# Fitting an antibody to a lysine-rich surface

Lysine poses a chemical problem: its tip is charged, but its stem is hydrocarbon, so a binder can meet it with an acid, a hydrogen bond or a nonpolar surface. This site, on an archaeal molybdopterin synthase sulfur carrier subunit, mixes lysines with acidic and hydrophobic residues.

Target sequence: MNIKIRAFGRYKDLMGKSEIKIKLKKGKTIWDVIDLLTEKYPILEKEKRFIIVSRNHTYASLETKLQDGDVITIFPPIVSGG

Starting antibody Fv: VH: EVQLVESGGGLVQPGGSLRLSCAASEFFSSHNDMSWVRQAPGKGLEWVSVIDSDGNTYYADSVKGRFTISRDNSKNTLYLQMNSLRAEDTGVYYCARETAISLKYWGQGTLVTVSS VL: DIQMTQSPSSLSASVGDRVTITCQASQDDDDNINWYQQKPGKAPKLLIFDTFNLKTGVPSRFSASGSGTDFTFTISSLQPEDIATYYCHQNGDDSWTFGQGTRLEIK

Predicted starting complex, target first:
Amino acid sequence: MNIKIRAFGRYKDLMGKSEIKIKLKKGKTIWDVIDLLTEKYPILEKEKRFIIVSRNHTYASLETKLQDGDVITIFPPIVSGG
Amino acid sequence: EVQLVESGGGLVQPGGSLRLSCAASEFFSSHNDMSWVRQAPGKGLEWVSVIDSDGNTYYADSVKGRFTISRDNSKNTLYLQMNSLRAEDTGVYYCARETAISLKYWGQGTLVTVSS
Amino acid sequence: DIQMTQSPSSLSASVGDRVTITCQASQDDDDNINWYQQKPGKAPKLLIFDTFNLKTGVPSRFSASGSGTDFTFTISSLQPEDIATYYCHQNGDDSWTFGQGTRLEIK
């Protein structure tokens, strides 16, 4: 499966890229994407439990199964300012 | 930190059976594949079997029909049932935990010797 | 059915040398390639995953690259503790294949 990952907010800065492509085996979930990201970018490890995720422009759970060509977008949690 | 400990190796005659176990120090993630990899004396690594997070099983051609991989999540243990053993099955058997793309965690191995 | 052909089977080099090991896949499936180090009497240890990513804690003298069917693993300046056998590994949907290994010795 070929998956595109887009990073928003400070995750873009931490990764040094706004977009990367990855290949995963069939049957993998969004959780596997997040796990792989924190291996590729160890600075994200402490963010792992707080990352907000969408799949193809829809918020998705970590247990959501991936399909070839999916676009997974990661967002930082909103810091309280109001 | 994941730690994996294999057990159940030993000396067995051709045609015999053994059951290998691999105990994990942490619960198996529902997202991680578990593998058996073996190494004959003085030889390279050979993948043997994998069980994925959905419970699907896959085997190297050399062991199909003779070996069965399974896991028991309540006991946090991976198993390899080895039947109809042959001399060429001799080697160190490693348990490994797969991430999405790699074998990140390895046990220290258990020796299986198939000899008359 | 995918085979990984690793070259050379063994090599001997001096401390400080640049060492290169190659791995060729029998098919181009754009799958990721991993590299493992196995020291004598020890279990294998992951060094590099997804073709070129260093695992945390692995020294920067280790690197890898490649695409398609041709992959390389490099030690930029060989150290005495790098004596080991090195394996490439392809982890795809239908492929869990190791290269046959490269035994690295110090002169």
């Amino acid at each position: 499966m070929n998956i595109k990952i887009r990073a928003f907010g400070r995750y873009k800065d931490l990764m040094g890229k706004s977009e990367i492509k990855i290949k995963l085996k069939k049957g993998k979930t969004i959780w596997d994407v997040i796990d792989l990201l924190t291996e590729k970018y160890p600075i994200l490890e402490k963010e792992k439990r707080f990352i907000i995720v969408s799949r193809n422009h829809t918020y998705a759970s970590l247990e959501t199964k991936l399909q070839d060509g999916d676009v997974i977008t990661i967002f930082p949690p909103i810091v309280s300012g109001g | 930190e994941v730690q994996l400990v294999e057990s159940g190796g030993g000396l067995v005659q051709p045609g015999g059976s053994l059951r290998l176990s691999c105990a994990a120090s942490e619960f198996f993630s529902s997202h991680n594949d578990m593998s058996w990899v073996r190494q004959a004396p003085g030889k390279g690594l050979e993948w043997v079997s994998v069980i994925d997070s959905d419970g699907n099983t896959y085997y190297a051609d050399s062991v199909k029909g003779r070996f069965t991989i399974s896991r028991d999540n309540s006991k946090n243990t991976l198993y390899l049932q080895m039947n109809s053993l042959r001399a060429e099955d001799t080697g160190v058997y490693y348990c490994a935990r797969e991430t999405a793309i790699s074998l990140k965690y390895w046990g220290q191995g258990t020796l299986v010797t198939v000899s008359s | 059915d995918i085979q990984m052909t690793q070259s050379p089977s063994s090599l001997s080099a001096s401390v400080g040398d640049r060492v290169t090991i190659t791995c060729q896949a029998s098919q181009d499936d754009d799958d990721n390639i991993n590299w493992y180090q196995q020291k004598p009497g020890k279990a294998p240890k992951l060094l590099i995953f997804d073709t070129f990513n260093l695992k945390t804690g692995v020294p920067s003298r280790f690197s890898a690259s490649g695409s398609g069917t041709d992959f390389t693993f490099t030690i930029s300046s060989l150290q005495p503790e790098d004596i080991a056998t090195y394996y490439c590994h392809q982890n795809g949907d239908d492929s869990w294949t190791f290269g046959q290994g490269t035994r690295l010795e110090i002169k």

All structures and binding effects here are computed estimates that no experiment has checked. Numbering runs sequentially along each chain. Binder residues are marked VH or VL, and each candidate is compared with the parent sequence, the best design so far.

## 1. What follows from VH Ala100 to Gly, VH Ile101 to Ser and VL Phe49 to Ile?

The candidate is predicted to bind far worse. In the parent, VH Ile101 in CDR-H3 rests on target Leu36, and framework VL Phe49 covers target Leu36, Glu39 and Lys40. Shrinking these side chains may undermine a hydrophobic patch, but no reliable pose emerges to show how.

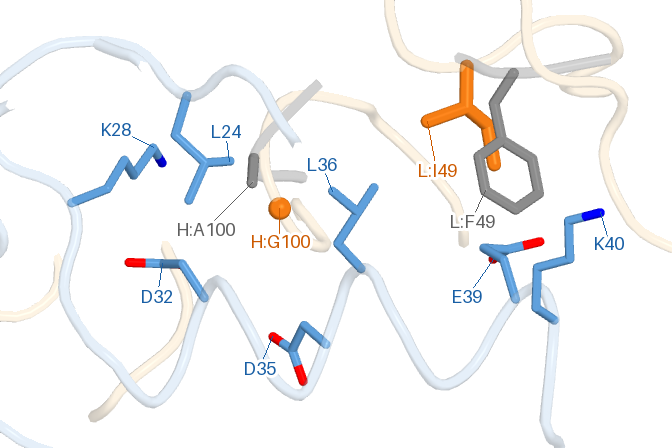
VL Phe49 to Ile and VH Ala100 to Gly near target Leu36, Glu39 and Lys40, with old side chains gray, new ones orange and target residues blue. Here and below, any dashes link polar atoms that lie close in one sampled model; some don't hold up in repeat predictions, and the text doesn't count them.

## 2. How do VL Asp29 to Gly and VL Asp31 to Thr fare?

Predicted binding is about unchanged. CDR-L1 gives up a backbone hydrogen bond and a salt bridge to target Lys23, but VL Asp30 and Asn32 engage that lysine instead, perhaps compensating.

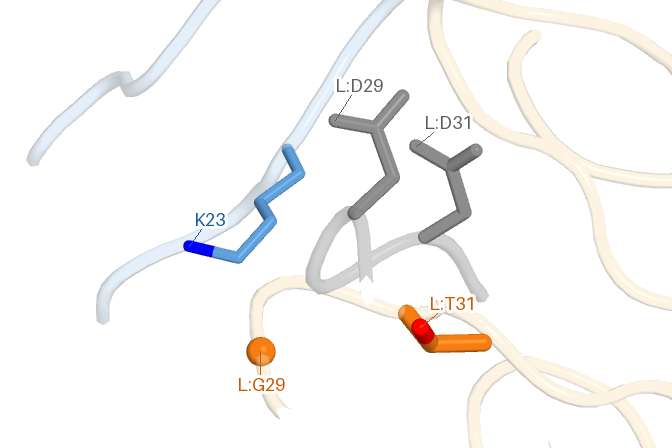
VL Asp31 to Thr and Asp29 to Gly beside target Lys23.

## 3. What about VH Thr99 to Gly, VH Ile101 to Gly and VL Gly92 to Leu?

This candidate underperforms badly in silico and has no dependable pose. The glycines remove the side chain that meets target Leu36 and may loosen CDR-H3, while leucine adds bulk to CDR-L3 near target Lys25. Their effects cannot be separated.

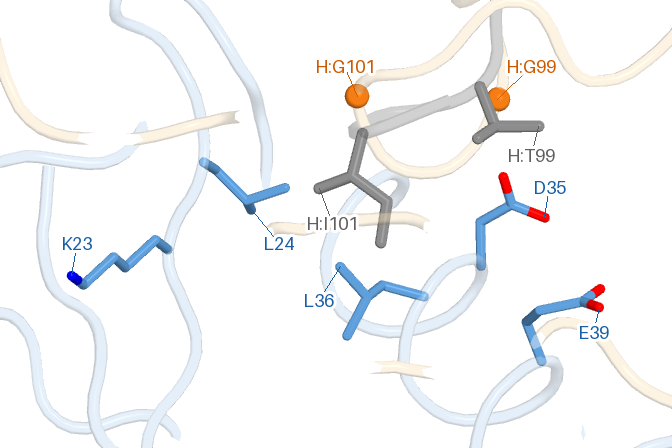
VH Ile101 to Gly and Thr99 to Gly near target Asp35, Leu36 and Glu39.

## 4. Do VH Asn32 to Ser and VL Gly92 to Ser matter?

The candidate performs much like its parent in silico. Both positions are peripheral: VH residue 32 in CDR-H1 loses a faint contact with target Trp31, and VL residue 92 still only grazes target Lys25.

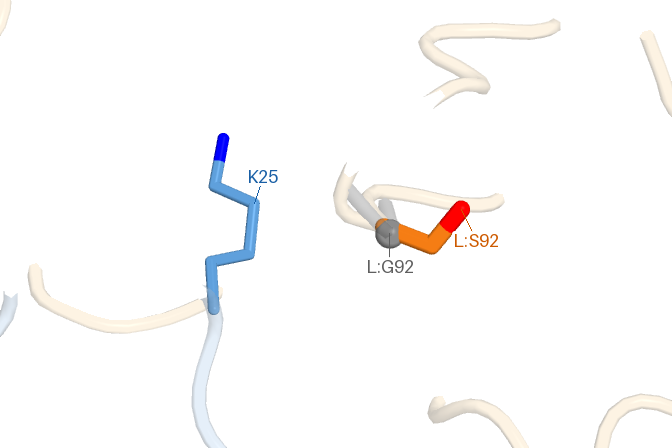
VL Gly92 to Ser beside target Lys25.

## 5. What does VL Asp50 to Gly do?

It is predicted to destabilize the complex. The CDR-L2 aspartate forms a salt bridge with target Lys40, on a helix, and glycine offers no replacement. Contacts shift elsewhere too, but the lost charge pair is the likeliest cause.

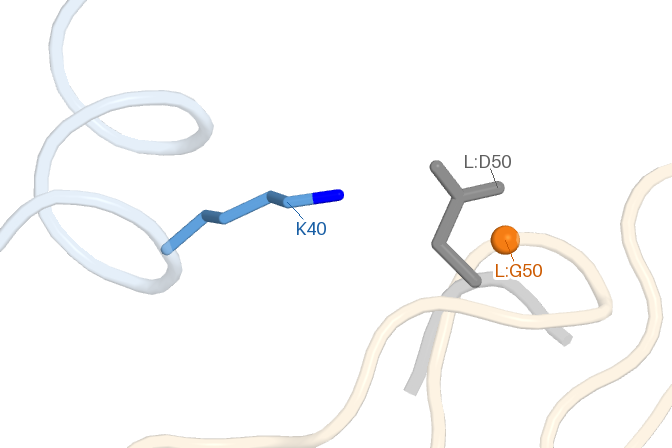
VL Asp50 to Gly beside target Lys40.

## 6. How does VH Ile101 to Val compare?

Predicted binding holds steady. Valine is a carbon shorter but still branched and nonpolar, and it keeps the contact with target Leu36.

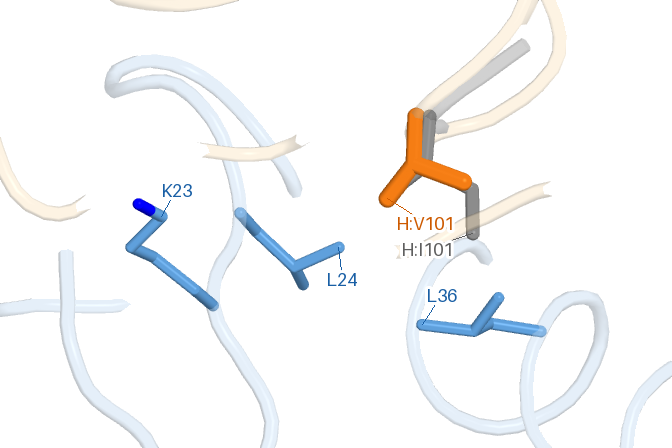
VH Ile101 to Val near target Lys23, Leu24 and Leu36.

## 7. What comes of VH Asp54 to Ser, VL Phe49 to Trp and VL Asp50 to Glu?

The result is expected to be a weaker binder. In CDR-H2, the salt bridge to target Lys65 becomes a hydrogen bond. Tryptophan covers the same target residues as phenylalanine, but glutamate fails to keep the bridge to target Lys40 despite its charge. Any of these could contribute.

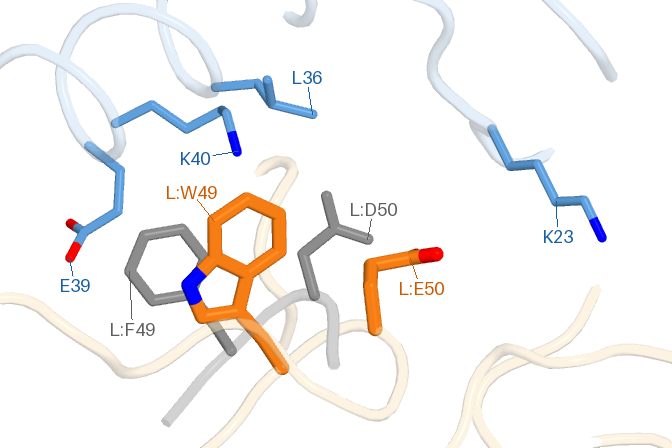
VL Phe49 to Trp and Asp50 to Glu near target Lys23, Leu36, Glu39 and Lys40.

## 8. What happens with VL Asp50 to Phe?

The candidate is predicted to bind much worse, and its pose is unresolved. A bulky ring replaces the acid facing target Lys40. Since glycine costs less, crowding may compound the loss of charge.

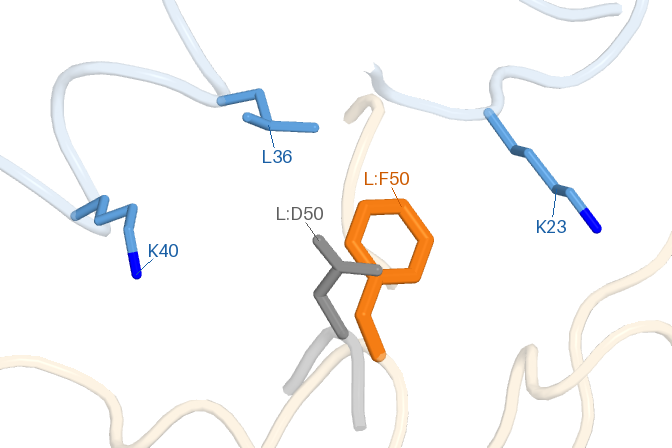
VL Asp50 to Phe near target Lys23, Leu36 and Lys40.

## 9. How do VH His31 to Tyr and VH Asp54 to Glu perform?

Together they underperform in silico. The CDR-H1 histidine lies against target Trp31 and hydrogen-bonds to target Thr29 and Glu63, whereas tyrosine finds no lasting contact. Glutamate only brushes target Lys65, losing the salt bridge. The longer side chains may fit poorly, though neither is tested alone.

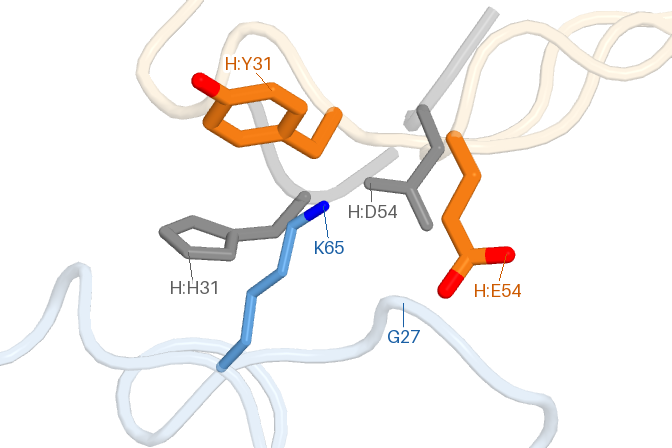
VH His31 to Tyr and Asp54 to Glu near target Gly27 and Lys65, with the old binder superimposed on the new pose.

## 10. What is the effect of VL Asn32 to Pro?

It is predicted to stabilize the complex, and this candidate becomes the parent sequence. The contacts do not explain why: either residue just skims target Lys23, and VH His31 loses its hydrogen bond to target Thr29. Proline may stiffen CDR-L1 in a useful shape.

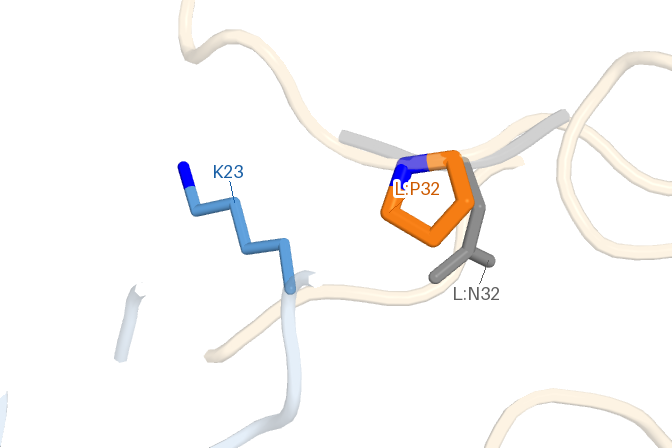
VL Asn32 to Pro beside target Lys23.

## 11. What do VH Ile101 to Val and VL Asp31 to Phe bring?

The candidate is expected to be a stronger binder, and both substitutions carry forward. Phenylalanine trades the salt bridge to target Lys23 for packing along the target strand at Lys23, Leu24 and Lys25, plausibly using the lysines' hydrocarbon stems. Valine still meets target Leu36 and was neutral alone on the earlier parent, so the ring probably supplies the gain.

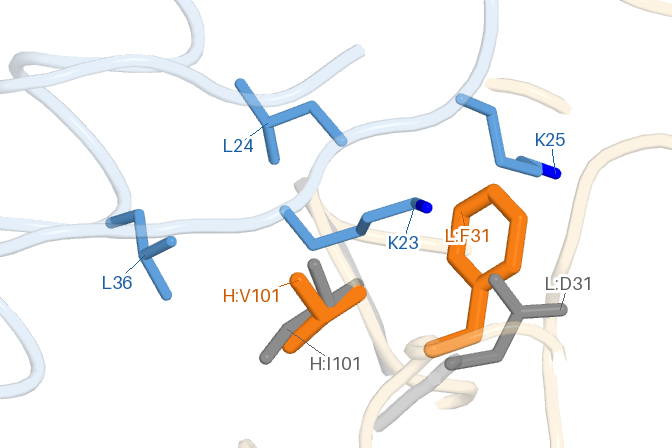
VH Ile101 to Val and VL Asp31 to Phe near target Lys23, Leu24, Lys25 and Leu36.

## 12. Where do VH Ser29 to Glu, VL Asn53 to Tyr and VL Asn91 to Ile lead?

Predicted binding stays level, so the parent stands. Tyrosine in CDR-L2 and isoleucine in CDR-L3 give up hydrogen bonds to target Lys40 and Lys25, respectively, but lie against those lysines, apparently an even trade. VH residue 29 remains marginal beside target Trp31.

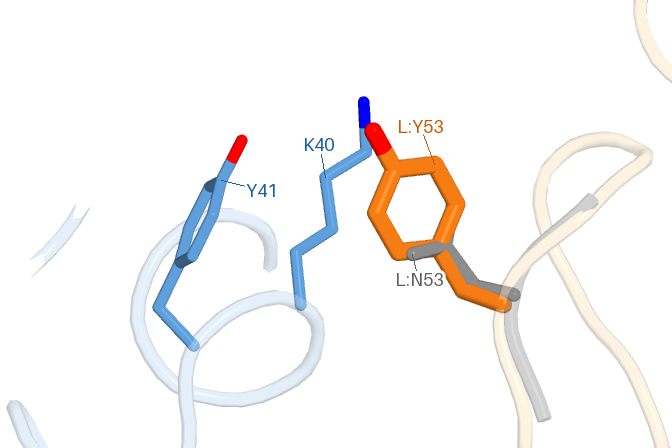
VL Asn53 to Tyr near target Lys40 and Tyr41.

## 13. Does VL Asp29 to Thr change anything?

It makes little difference in silico. This position hydrogen-bonds to target Lys23 through its own backbone, which threonine does as well.

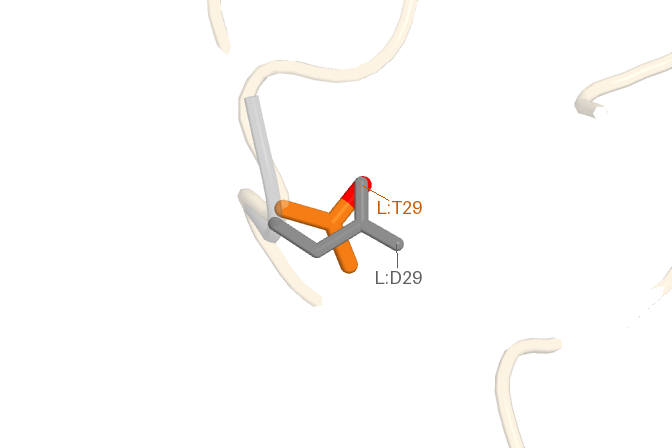
VL Asp29 to Thr, with no target residue close enough to draw.

## 14. How does VL Phe49 to Trp fare alone?

It is predicted to bind worse. The larger ring still covers target Leu36, Glu39 and Lys40, but neighboring VL Asp50 loses its salt bridge to Lys40. The extra bulk may disturb that pairing.

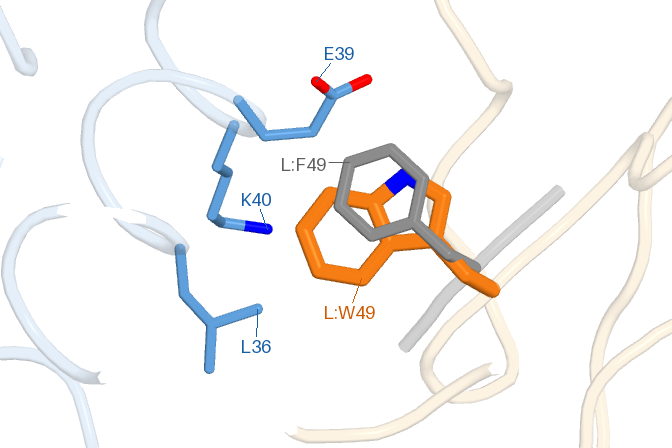
VL Phe49 to Trp against target Leu36, Glu39 and Lys40.

## 15. What results from VH Asp54 to Ser, VL Pro32 to Asp and VL Gly92 to Val?

The candidate is expected to be a far weaker binder. Serine gives up the salt bridge to target Lys65, aspartate loses the packing that proline now makes on target Lys23, and valine makes no stable contact. VL Phe31 also comes off target Lys23 and Lys25, and VL Asn91 loses its hydrogen bond to Lys25, suggesting broad disruption.

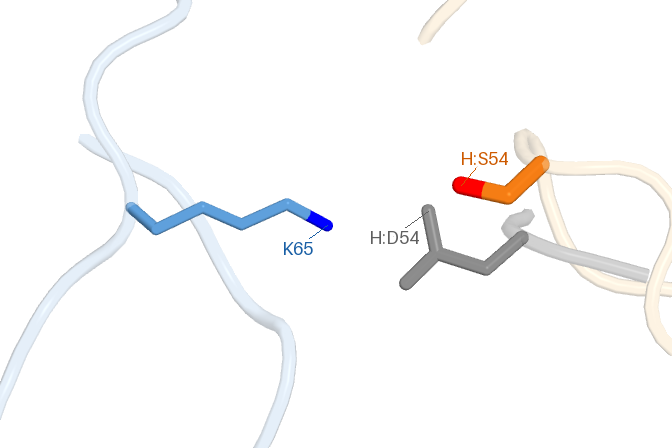
VH Asp54 to Ser beside target Lys65.

## 16. What about VH Thr99 to Val, VL Phe31 to His and VL Asn53 to Ser?

The candidate roughly matches its parent in silico and is not kept. Histidine preserves ring contact with target Lys23 and Lys25, and serine retains the hydrogen bond to target Lys40. Valine settles against target Asp35 and Glu39, without a net gain.

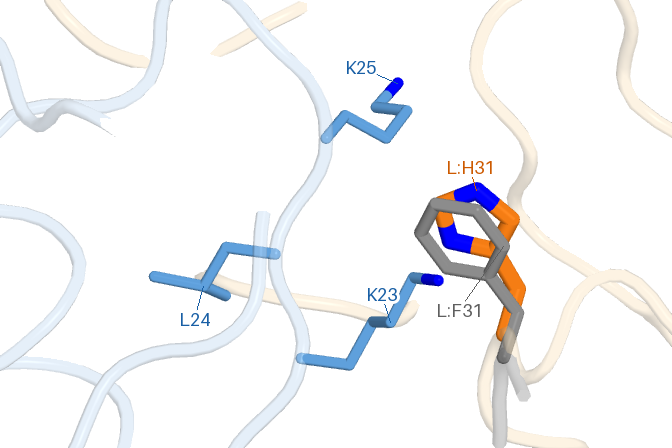
VL Phe31 to His near target Lys23, Leu24 and Lys25.

## 17. How do VH Ser30 to Asp, VH Thr99 to Val and VL Trp96 to Gln compare?

This combination outperforms the parent sequence in silico and replaces it. Valine nestles against target Asp35 and Glu39, where threonine made only light contact with the target. The VH Ala100 backbone gains a hydrogen bond to target Lys28, VH Tyr58 reaches target Lys26, and VH His31 switches from target Glu63 to Asp35. The new aspartate and glutamine make little or no contact, but valine also appeared in the neutral candidate 16, so credit stays with the group.

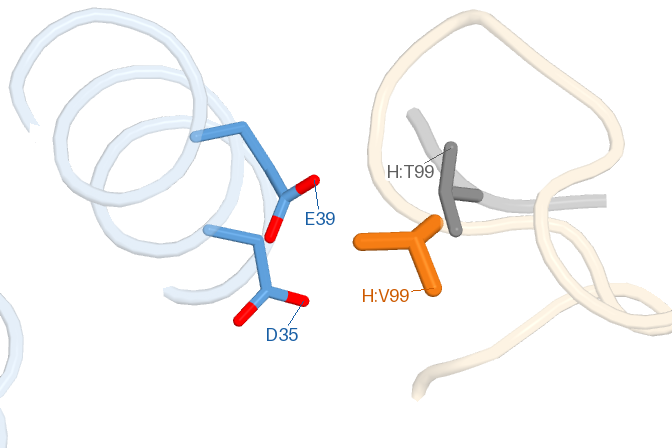
VH Thr99 to Val beside target Asp35 and Glu39.

## 18. What happens with VH Gly55 to Leu and VL Phe31 to Asp?

They are predicted to destabilize the complex greatly. Aspartate loses the ring's contact with target Lys23 and Lys25 without recovering its original salt bridge, and VH Val101 leaves target Leu36. Leucine, like glycine, stays clear of the target, though it could strain CDR-H2.

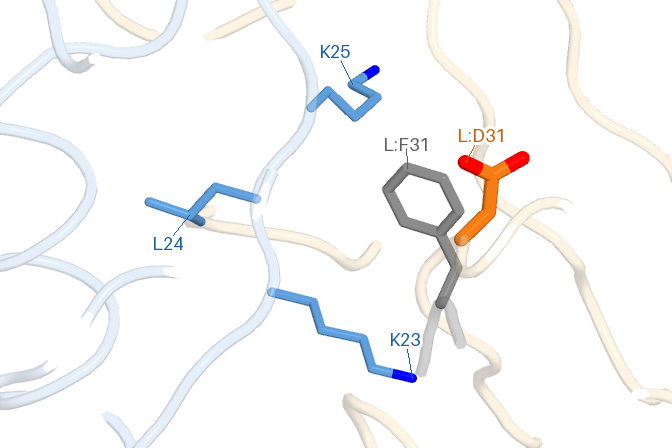
VL Phe31 to Asp near target Lys23, Leu24 and Lys25.

## What the predictions favor

Candidate 17 is the best overall, with a confidently modeled interface, and is predicted to bind far better than the starting design.

Final sequence: VH: EVQLVESGGGLVQPGGSLRLSCAASEFFSDHNDMSWVRQAPGKGLEWVSVIDSDGNTYYADSVKGRFTISRDNSKNTLYLQMNSLRAEDTGVYYCAREVAVSLKYWGQGTLVTVSS VL: DIQMTQSPSSLSASVGDRVTITCQASQDDDFPINWYQQKPGKAPKLLIFDTFNLKTGVPSRFSASGSGTDFTFTISSLQPEDIATYYCHQNGDDSQTFGQGTRLEIK

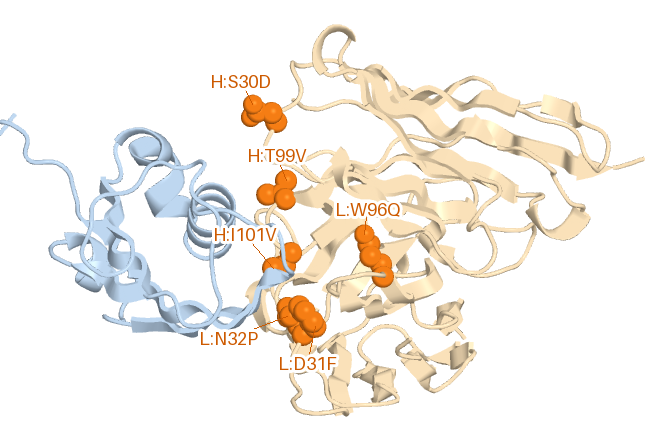
The final complex, with the target pale blue, the binder pale orange and side chains that differ from the start as orange spheres.

The predictions favor different partners for different lysines. Target Lys23 and Lys25 suit a ring at VL position 31, with proline beside it at 32. Target Lys40 suits the short acid of VL Asp50, and target Lys65 that of VH Asp54, although the latter is only changed alongside other residues. VH Asp33 and Glu98 pair with target Lys25 and Lys28, and VH Lys104 with target Glu39, but these are never varied.

The target helix bearing Leu36 favors moderate nonpolar bulk: phenylalanine at VL 49 and valine or isoleucine at VH 101. The best design also sets VH Val99 against target Asp35 and Glu39, and keeps VH His31 on target Trp31.

The models argue against enlarging VL Phe49 to tryptophan or replacing VL Asp50. Combinations that strip CDR-H3 side chains, put bulk at VL 92 or return VL 31 to aspartate also fare poorly and are best avoided.